Reading mutations in a minibinder against a HicA family toxin

The starting design is a 68-residue minibinder with three helices, set against a type II toxin-antitoxin system HicA family toxin. Its first two helices cover the target's strands, while a loop and the third helix reach the target's histidine-bearing loops. All structures and outcomes here are computed, so experiments might tell a different story.

Target sequence: MAVYPTSKFIAAIKRKGFVPDKTHHNMFWYYLDGKKTSVRTRTSHGEKEFNDGLMAERRKQTGLANKQQMLDLIECPLSAEDLQQILIESGRIREPEPKLKD

Starting binder: GPIRLSQRQIDAMKNRMFNALGAMEQAGLITVAQFTLLYRRNSAILRARRLPGDPEDDDDEEEEALLQ

Backbone model:
């Protein structure tokens, strides 16, 4: 029975590249190289904790493939670079500038 | 009479709506701008159905007022 505070989720996604929408503060957009992508998630002030069902909803919204990646996002072992790669592989965003080293 | 919804029910419906509209946008059926408009409009409809005295999501209240 894994229950996480919504504030912990918000802190985690902001560290990994999500930025609050200017108008809808409960909505967050993933940014890559300073540009907003179409990847997005939401929270609600009434959602103080995540149960398993809400966890699955947020996982789908953020583009993560499974519950473990979602847990790793929240608990910080999943890096911003890891998240970027996951989103590229899933087709949610396009690969950044091709000049990247191996 | 009119159907009334708890804030918990509204949040659940907003999550499902967010995901469904998101899937449509990812499939190319709507744009990001259309997603945003539809999400805001439908969120306002749900808020109008909330049980009197049930706590609101403050951020949604401000945005819904702008859609009038």
């Amino acid at each position: 029975m894994a229950v996480y505070p919504t504030s912990k989720f918000i802190a985690a996604i902001k560290r990994k590249g999500f930025v609050p929408d200017k108008t809808h503060h409960n909505m967050f957009w993933y940014y890559l190289d300073g540009k907003k992508t179409s990847v997005r998630t939401r929270t609600s002030h009434g959602e103080k904790e995540f149960n398993d069902g809400l966890m699955a909803e947020r996982r789908k919204q953020t583009g993560l493939a499974n519950k473990q990646q979602m847990l790793d996002l929240i608990e910080c072992p999943l890096s911003a670079e890891d998240l970027q790669q996951i989103l590229i592989e899933s087709g949610r965003i396009r690969e950044p500038e091709p000049k990247l080293k191996d | 009479g009119p159907i009334r919804l708890s804030q918990r029910q509204i949040d659940a419906m907003k999550n499902r709506m967010f995901n469904a509209l998101g899937a449509m946008e990812q499939a190319g059926l709507i744009t990001v701008a259309q997603f945003t408009l539809l999400y805001r409009r439908n969120s306002a409809i749900l808020r109008a159905r909330r049980l009197p005295g049930d706590p609101e999501d403050d951020d949604d209240e401000e945005e819904e007022a702008l859609l009038q």

Mutations always refer to the binder. Each variant is compared with the parent, the best design so far, which is initially the starting design.

Phe18, in the first helix, rests against target Met27, Arg40, Thr41, Arg42 and Gln61. Does the Phe18Leu variant hold the target more tightly?

Result: Seemingly not; its predicted grip stays similar. Leucine loses target Arg40 and Thr41 but keeps the rest, and binder Asp11 gains a salt bridge to target Arg42. A smaller hydrophobic side chain appears adequate. The parent stays.

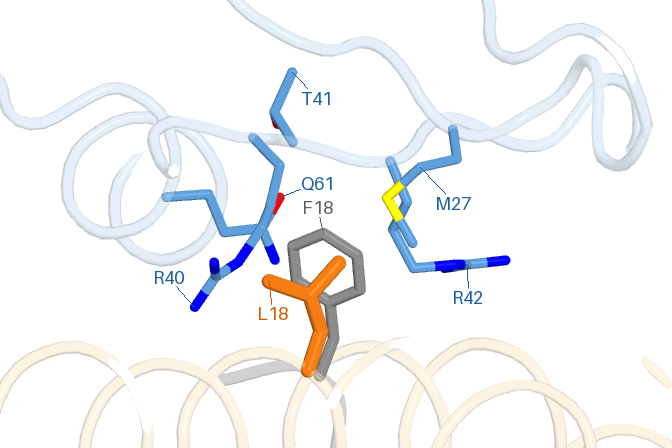
Phe18Leu by target Met27, Arg40, Thr41, Arg42 and Gln61, with the old side chain gray, the new one orange and target residues blue. Here and below, any dashes link polar atoms that lie close in one sampled model; the text counts only contacts that most of the models share.

Gln26, in the first helix, grazes target Arg92, and Asp59, in the third, lies against target His25 and Asn26. Would Gln26Leu + Asp59Ser be worth keeping for binding?

Result: Not especially; predicted binding barely changes. Leu26 settles against target Arg92, while Ser59 only brushes the target's loops. Gain and loss may cancel, or both may be minor.

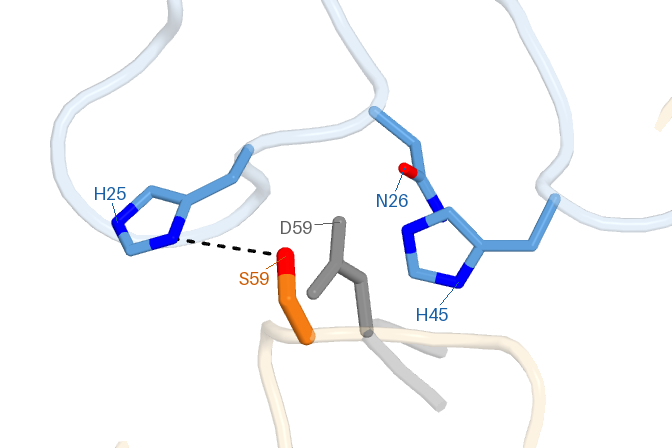
Asp59Ser beside target His25, Asn26 and His45.

Tyr39, in the second helix, hydrogen-bonds to target Arg42, which Phe18 also touches. Does Phe18Leu + Tyr39Phe leave the target more firmly bound than the parent does?

Result: No, less firmly in the model, and no reliable pose emerges. Since Phe18Leu alone is tolerated, suspicion falls on losing the tyrosine hydroxyl, either in itself or together with the smaller residue 18.

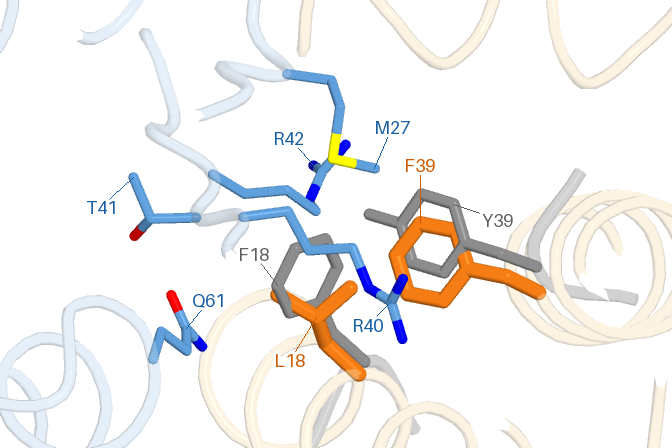
Phe18Leu + Tyr39Phe with target Met27, Arg40, Thr41, Arg42 and Gln61.

Asp58, in the binder's loop, skims target His45. Does the Asp58Glu variant grip more tightly?

Result: Seemingly not; the modelled grip is similar. Glutamate keeps the charge and the same faint contact, so its extra length apparently offers little.

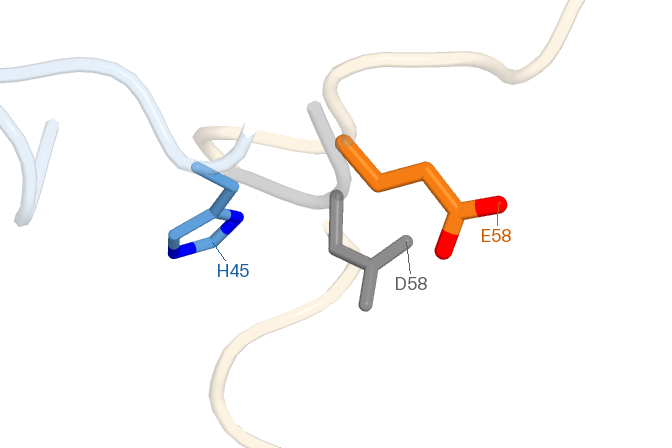
Asp58Glu near target His45.

Gln26 still makes only glancing contact with target Arg92. Would Gln26Asp be worth adopting?

Result: Not especially; computed binding hardly moves. Asp26 forms a salt bridge with target Arg40, but binder Glu25 already pairs with that arginine, which may limit the value of another acid.

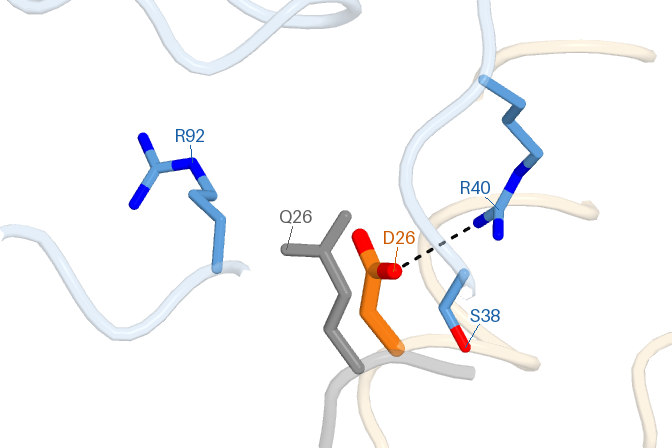
Gln26Asp with target Ser38, Arg40 and Arg92.

In the first helix, Gln7 has no lasting target contact and Gly22 only just reaches target Arg40. Does Gln7Arg + Gly22Thr bind the target more firmly?

Result: Yes, it is predicted to bind more firmly, and it becomes the parent. Thr22 lies against target Arg40 and hydrogen-bonds to it, while Arg7 finds no regular partner. Elsewhere, binder Asp11 gains a salt bridge to target Arg42 and binder Phe35 meets target Met27. Filling the space left by glycine is a plausible explanation, though neither mutation is tested alone.

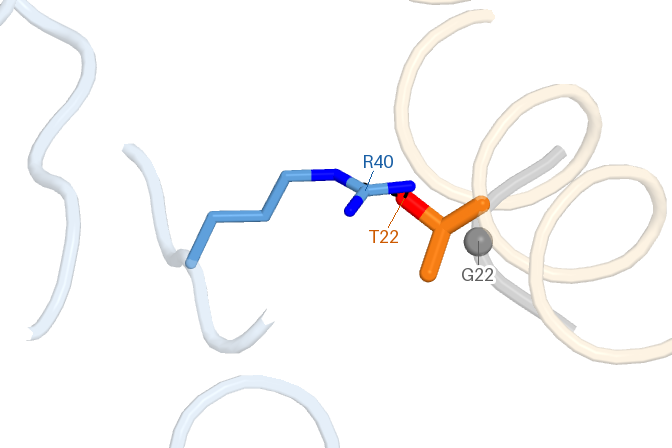
Gly22Thr beside target Arg40.

In this parent, Phe18 keeps its seat on target Met27, Arg40, Thr41, Arg42 and Gln61. Does the Phe18Trp variant hold on more tightly?

Result: Seemingly not; the predicted hold is much the same. Tryptophan touches the same residues, but the binder shifts, gaining some contacts and losing others, including the Thr22 hydrogen bond. The larger ring seems to be accommodated without profit.

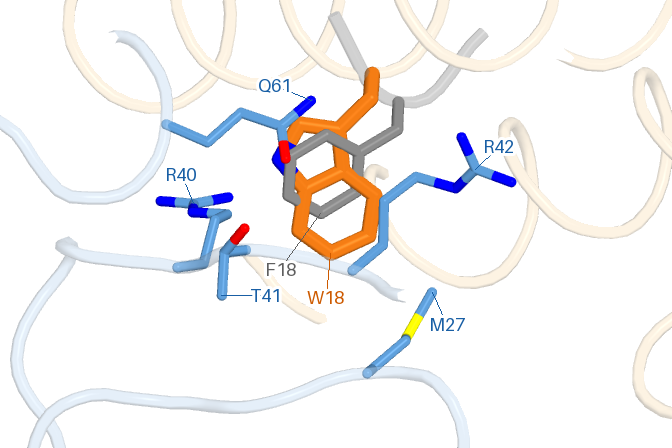
Phe18Trp among target Met27, Arg40, Thr41, Arg42 and Gln61.

Phe35, in the second helix, nestles against target Met27, Trp29 and Arg40. Would Phe35Trp be worth keeping?

Result: No, predicted binding declines, and the model cannot place the binder with confidence. This spot probably has less room for a double ring than position 18 does.

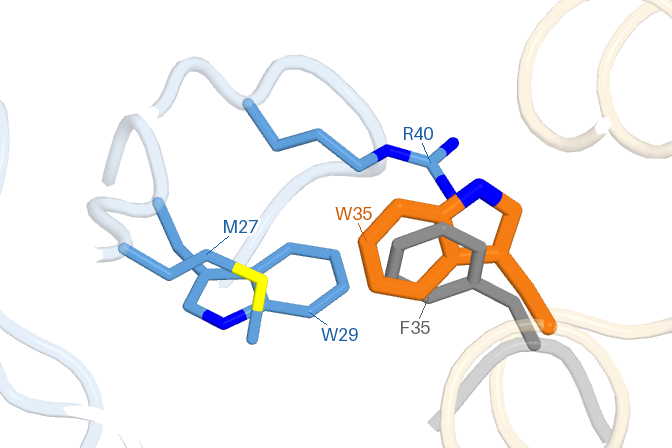
Phe35Trp with target Met27, Trp29 and Arg40.

In the first helix, Asn15 now hydrogen-bonds to target Glu57 and Arg58, and Glu25 pairs with target Arg40. Is the target held more firmly with Asn15Phe + Glu25Trp?

Result: No, far less firmly by prediction, with no dependable pose. Bulky rings replace polar partners of charged target residues, a likely mismatch, although the blame cannot be divided.

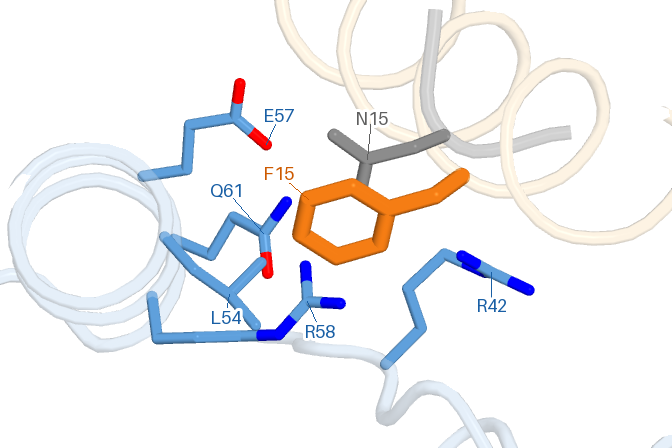
Asn15Phe, overlaid on the parent's pose, with target Arg42, Leu54, Glu57, Arg58 and Gln61.

Asn15 thus keeps its bonds to target Glu57 and Arg58, while Glu63, in the third helix, grazes target Thr23. Does the Asn15His + Glu63Asn variant grip more tightly?

Result: Seemingly yes; predicted binding improves, and both mutations enter the parent. Yet His15 only brushes target Arg42, Ser44 and Glu57, and Asn63 has no stable contact. The contacts do not explain this gain.

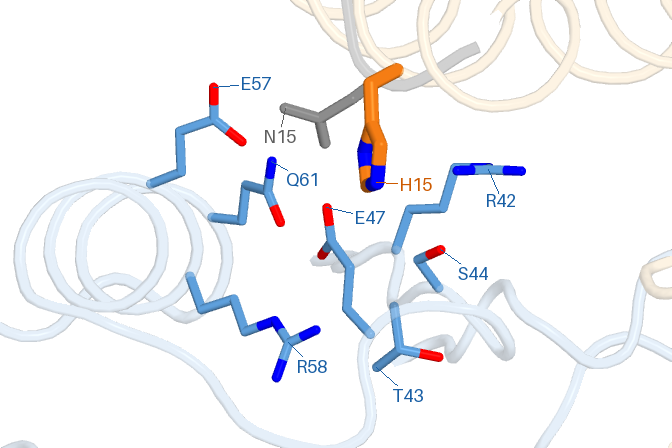
Asn15His with target Arg42, Thr43, Ser44, Glu47, Glu57, Arg58 and Gln61.

Phe18 still covers the patch around target Met27 and Arg42, and loop residue Asp58 now leans on target His45. Would Phe18His + Asp58Ile be worth adopting?

Result: No, computed binding falls sharply and no convincing pose is found. A polar ring may suit a patch that accepts leucine, phenylalanine and tryptophan poorly, but isoleucine in the acidic loop could also be responsible.

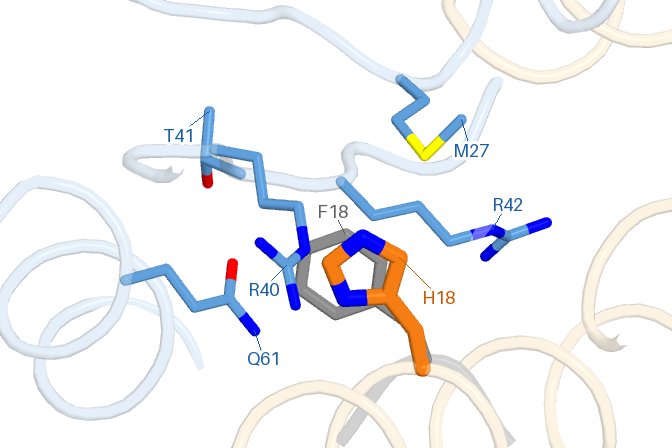
Phe18His, overlaid on the parent's pose, with target Met27, Arg40, Thr41, Arg42 and Gln61.

Ala65, in the third helix, has no regular contact with the target. Does Ala65Pro make binding firmer?

Result: No, it is modelled as about equally firm. Proline also stays clear of the target, while binder Arg40 gains a hydrogen bond to target Thr23. Proline often disrupts helices, but so near the chain's end that may matter little.

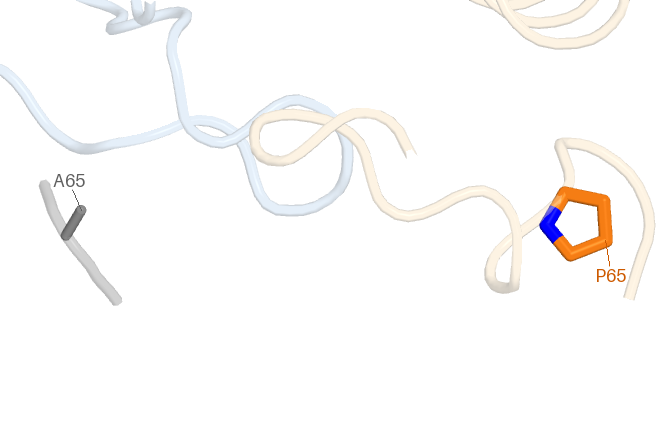
Ala65Pro, with the parent laid onto the variant's pose and no target residue close enough to draw.

His15 lightly touches target Arg42, Ser44 and Glu57. Does the His15Gln variant hold the target more tightly?

Result: Seemingly not; its predicted grip loosens greatly, and the pose becomes uncertain. This single mutation shows that light contacts can conceal a sensitive position. Since asparagine is workable earlier, polarity alone seems insufficient; shape and reach may matter.

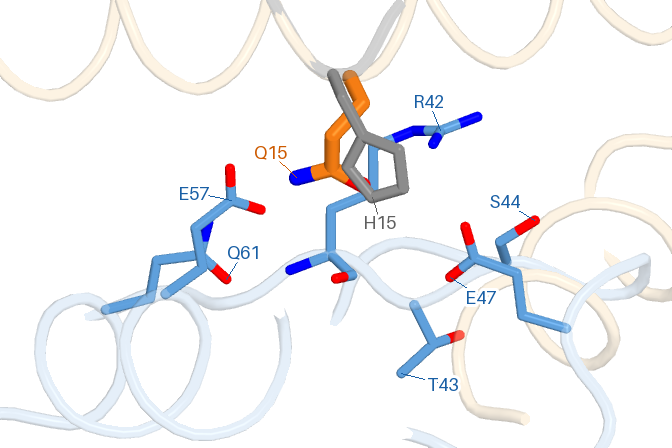
His15Gln, overlaid on the parent's pose, with target Arg42, Thr43, Ser44, Glu47, Glu57 and Gln61.

Phe18 sits against target Arg40, Arg42 and their neighbors, whereas Leu66, in the third helix, has no lasting contact. Would Phe18Arg + Leu66Phe be worth keeping?

Result: No, predicted binding drops steeply, without a trustworthy pose. A positive charge beside the target's arginines is the likelier cause, though Phe66 cannot be cleared.

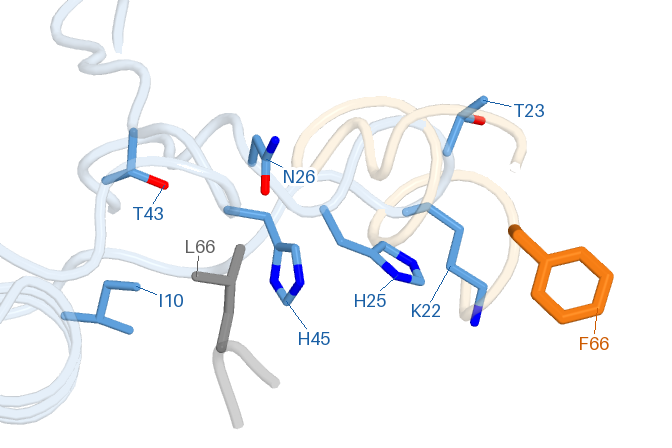
Leu66Phe, overlaid on the parent's pose, with target Ile10, Lys22, Thr23, His25, Asn26, Thr43 and His45.

One helical turn from Phe18 and its patch around target Met27, Leu21 skims target Arg40. Does Phe18Tyr + Leu21Tyr leave the target more firmly bound?

Result: No, much less firmly in the model, which settles on no clear pose. The hydroxyl at 18 may lack a partner, or the ring at 21 may crowd the interface.

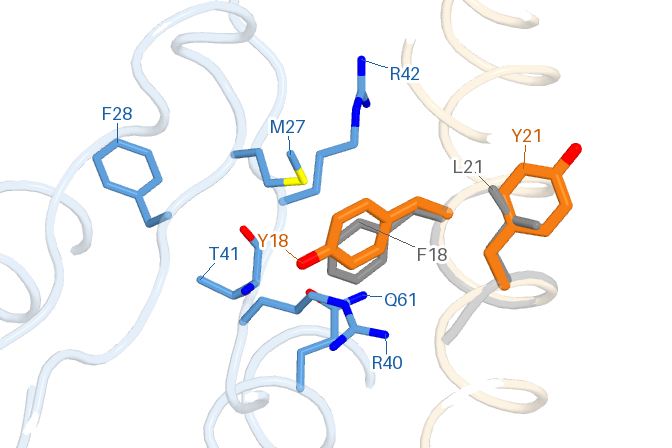
Phe18Tyr + Leu21Tyr, overlaid on the parent's pose, with target Met27, Phe28, Arg40, Thr41, Arg42 and Gln61.

Binder Lys14, in the first helix, lies against target Arg42, bringing positive charges together. Does the Lys14Glu variant hold on more tightly?

Result: Seemingly yes; the predicted improvement is large, and this becomes the parent. Glu14 only grazes target Arg42, so relief from repulsion and a more favorable local charge are likelier reasons than a direct bond. The binder shifts: its Glu56 backbone hydrogen-bonds to target His45, while its Tyr39 gives up the bond to target Arg42.

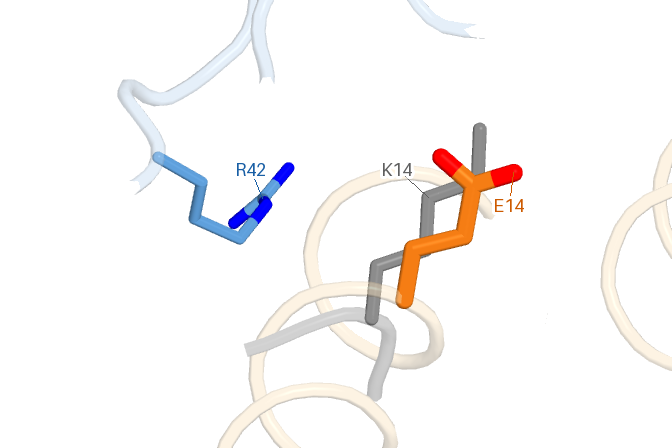
Lys14Glu beside target Arg42.

Asp11, in the first helix, forms a salt bridge with target Arg42, touches target Ser44 and hydrogen-bonds to the backbone of target His45. Binder Arg47, in the second helix, brushes target His24. Would Asp11Thr + Arg47Leu be worth adopting?

Result: No, predicted binding declines severely. Thr11 retains only target Ser44, Leu47 has no steady partner, and the shifted binder loses its Glu56 backbone bond. Removing the acid at 11 probably does most of the harm, though it is not tested alone.

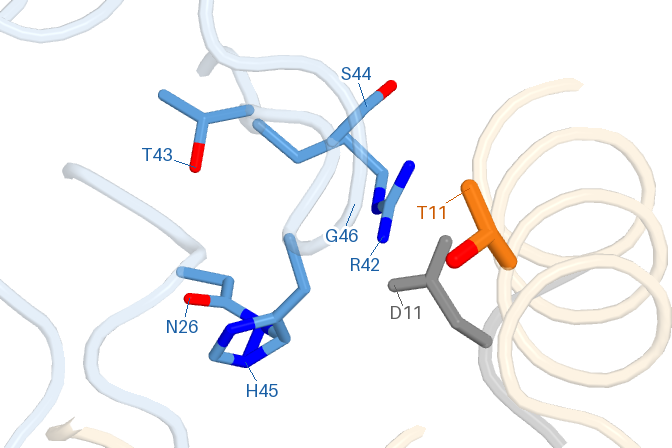
Asp11Thr with target Asn26, Arg42, Thr43, Ser44, His45 and Gly46.

In the binder's loop, Glu56 bonds through its backbone to target His45, which Asp58 skims. Is the target bound more firmly with Glu56Gln + Asp58Asn?

Result: No, about as firmly by prediction. Gln56 only grazes that histidine, Asn58 loses touch, and binder Asp11 gains a hydrogen bond to target Ser44. These loop charges and the backbone bond appear dispensable.

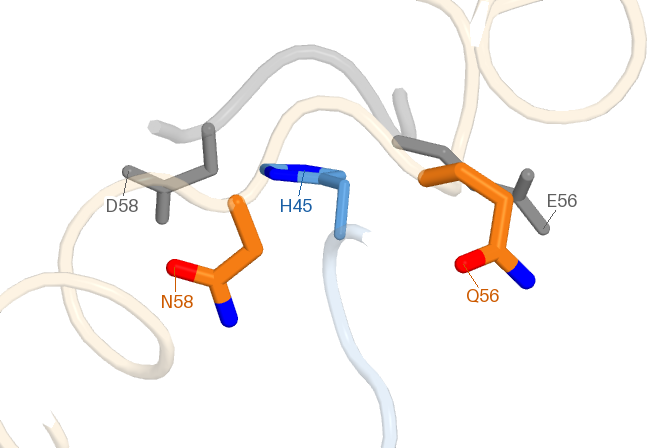
Glu56Gln + Asp58Asn near target His45.

Glu14 lightly touches target Arg42, and Val32, in the second helix, rests on target Trp29 and Ser38. Does the Glu14Asn + Val32Tyr variant grip more tightly?

Result: Seemingly not; the modelled grip is far looser. Asn14 still grazes the arginine and Tyr32 adds target Thr37 to its contacts, but the binder shifts and loses its Glu56 backbone bond. Lost negative charge, added bulk or both could be responsible.

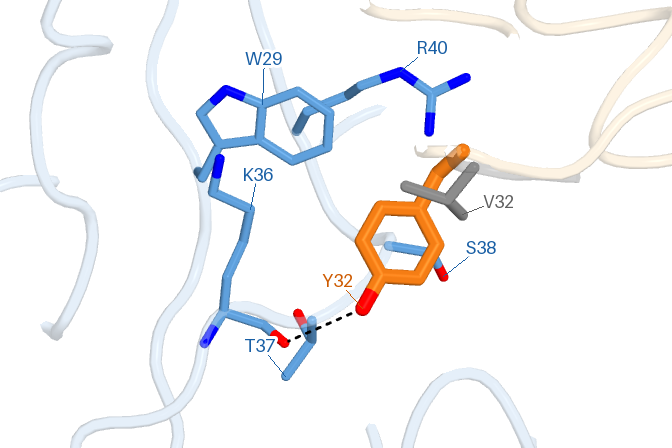
Val32Tyr with target Trp29, Lys36, Thr37, Ser38 and Arg40.

The best design overall carries Gln7Arg + Lys14Glu + Asn15His + Gly22Thr + Glu63Asn. It is predicted to bind far better than the starting design, with a confidently modelled interface.

Final binder: GPIRLSRRQIDAMEHRMFNALTAMEQAGLITVAQFTLLYRRNSAILRARRLPGDPEDDDDEENEALLQ

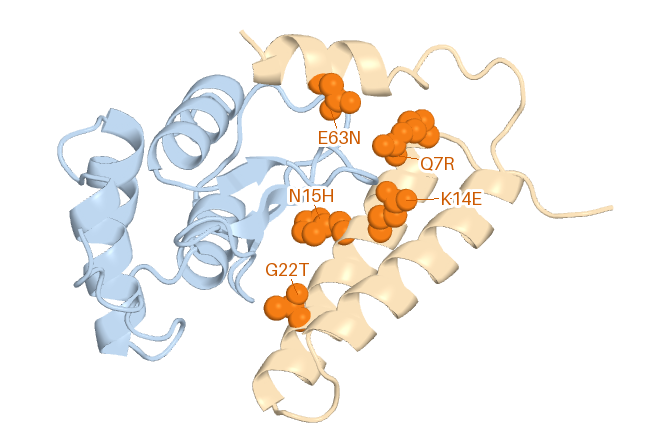
The whole final complex, with the target pale blue, the binder pale orange and side chains that differ from the start as orange spheres.

The predictions favor a hydrophobic center flanked by polar partners for the target's charges. Binder Phe18 and Phe35 cover target Met27 and Arg40, with Val32 on target Trp29 and Tyr39 against target Met27 and His24. Position 18 also accepts leucine or tryptophan without gain, while position 35 prefers phenylalanine to tryptophan.

Near target Arg42, the models favor acids at binder positions 11 and 14, with the clearest evidence at 14. Target Arg40 is served by binder Thr22 and Glu25. On the target's helix, Glu57 hydrogen-bonds to binder His15 in the final model, and binder Asn19 bonds to both Glu57 and Gln61. The binder's loop appears more forgiving of conservative changes.

The predictions argue against lysine at binder position 14, glutamine at 15 and tryptophan at 35. Less certainly, because these come from paired mutations, they discourage polar or charged residues at 18, removing the acid at 11 or the hydroxyl at 39, and large rings at 15, 21, 25 or 32.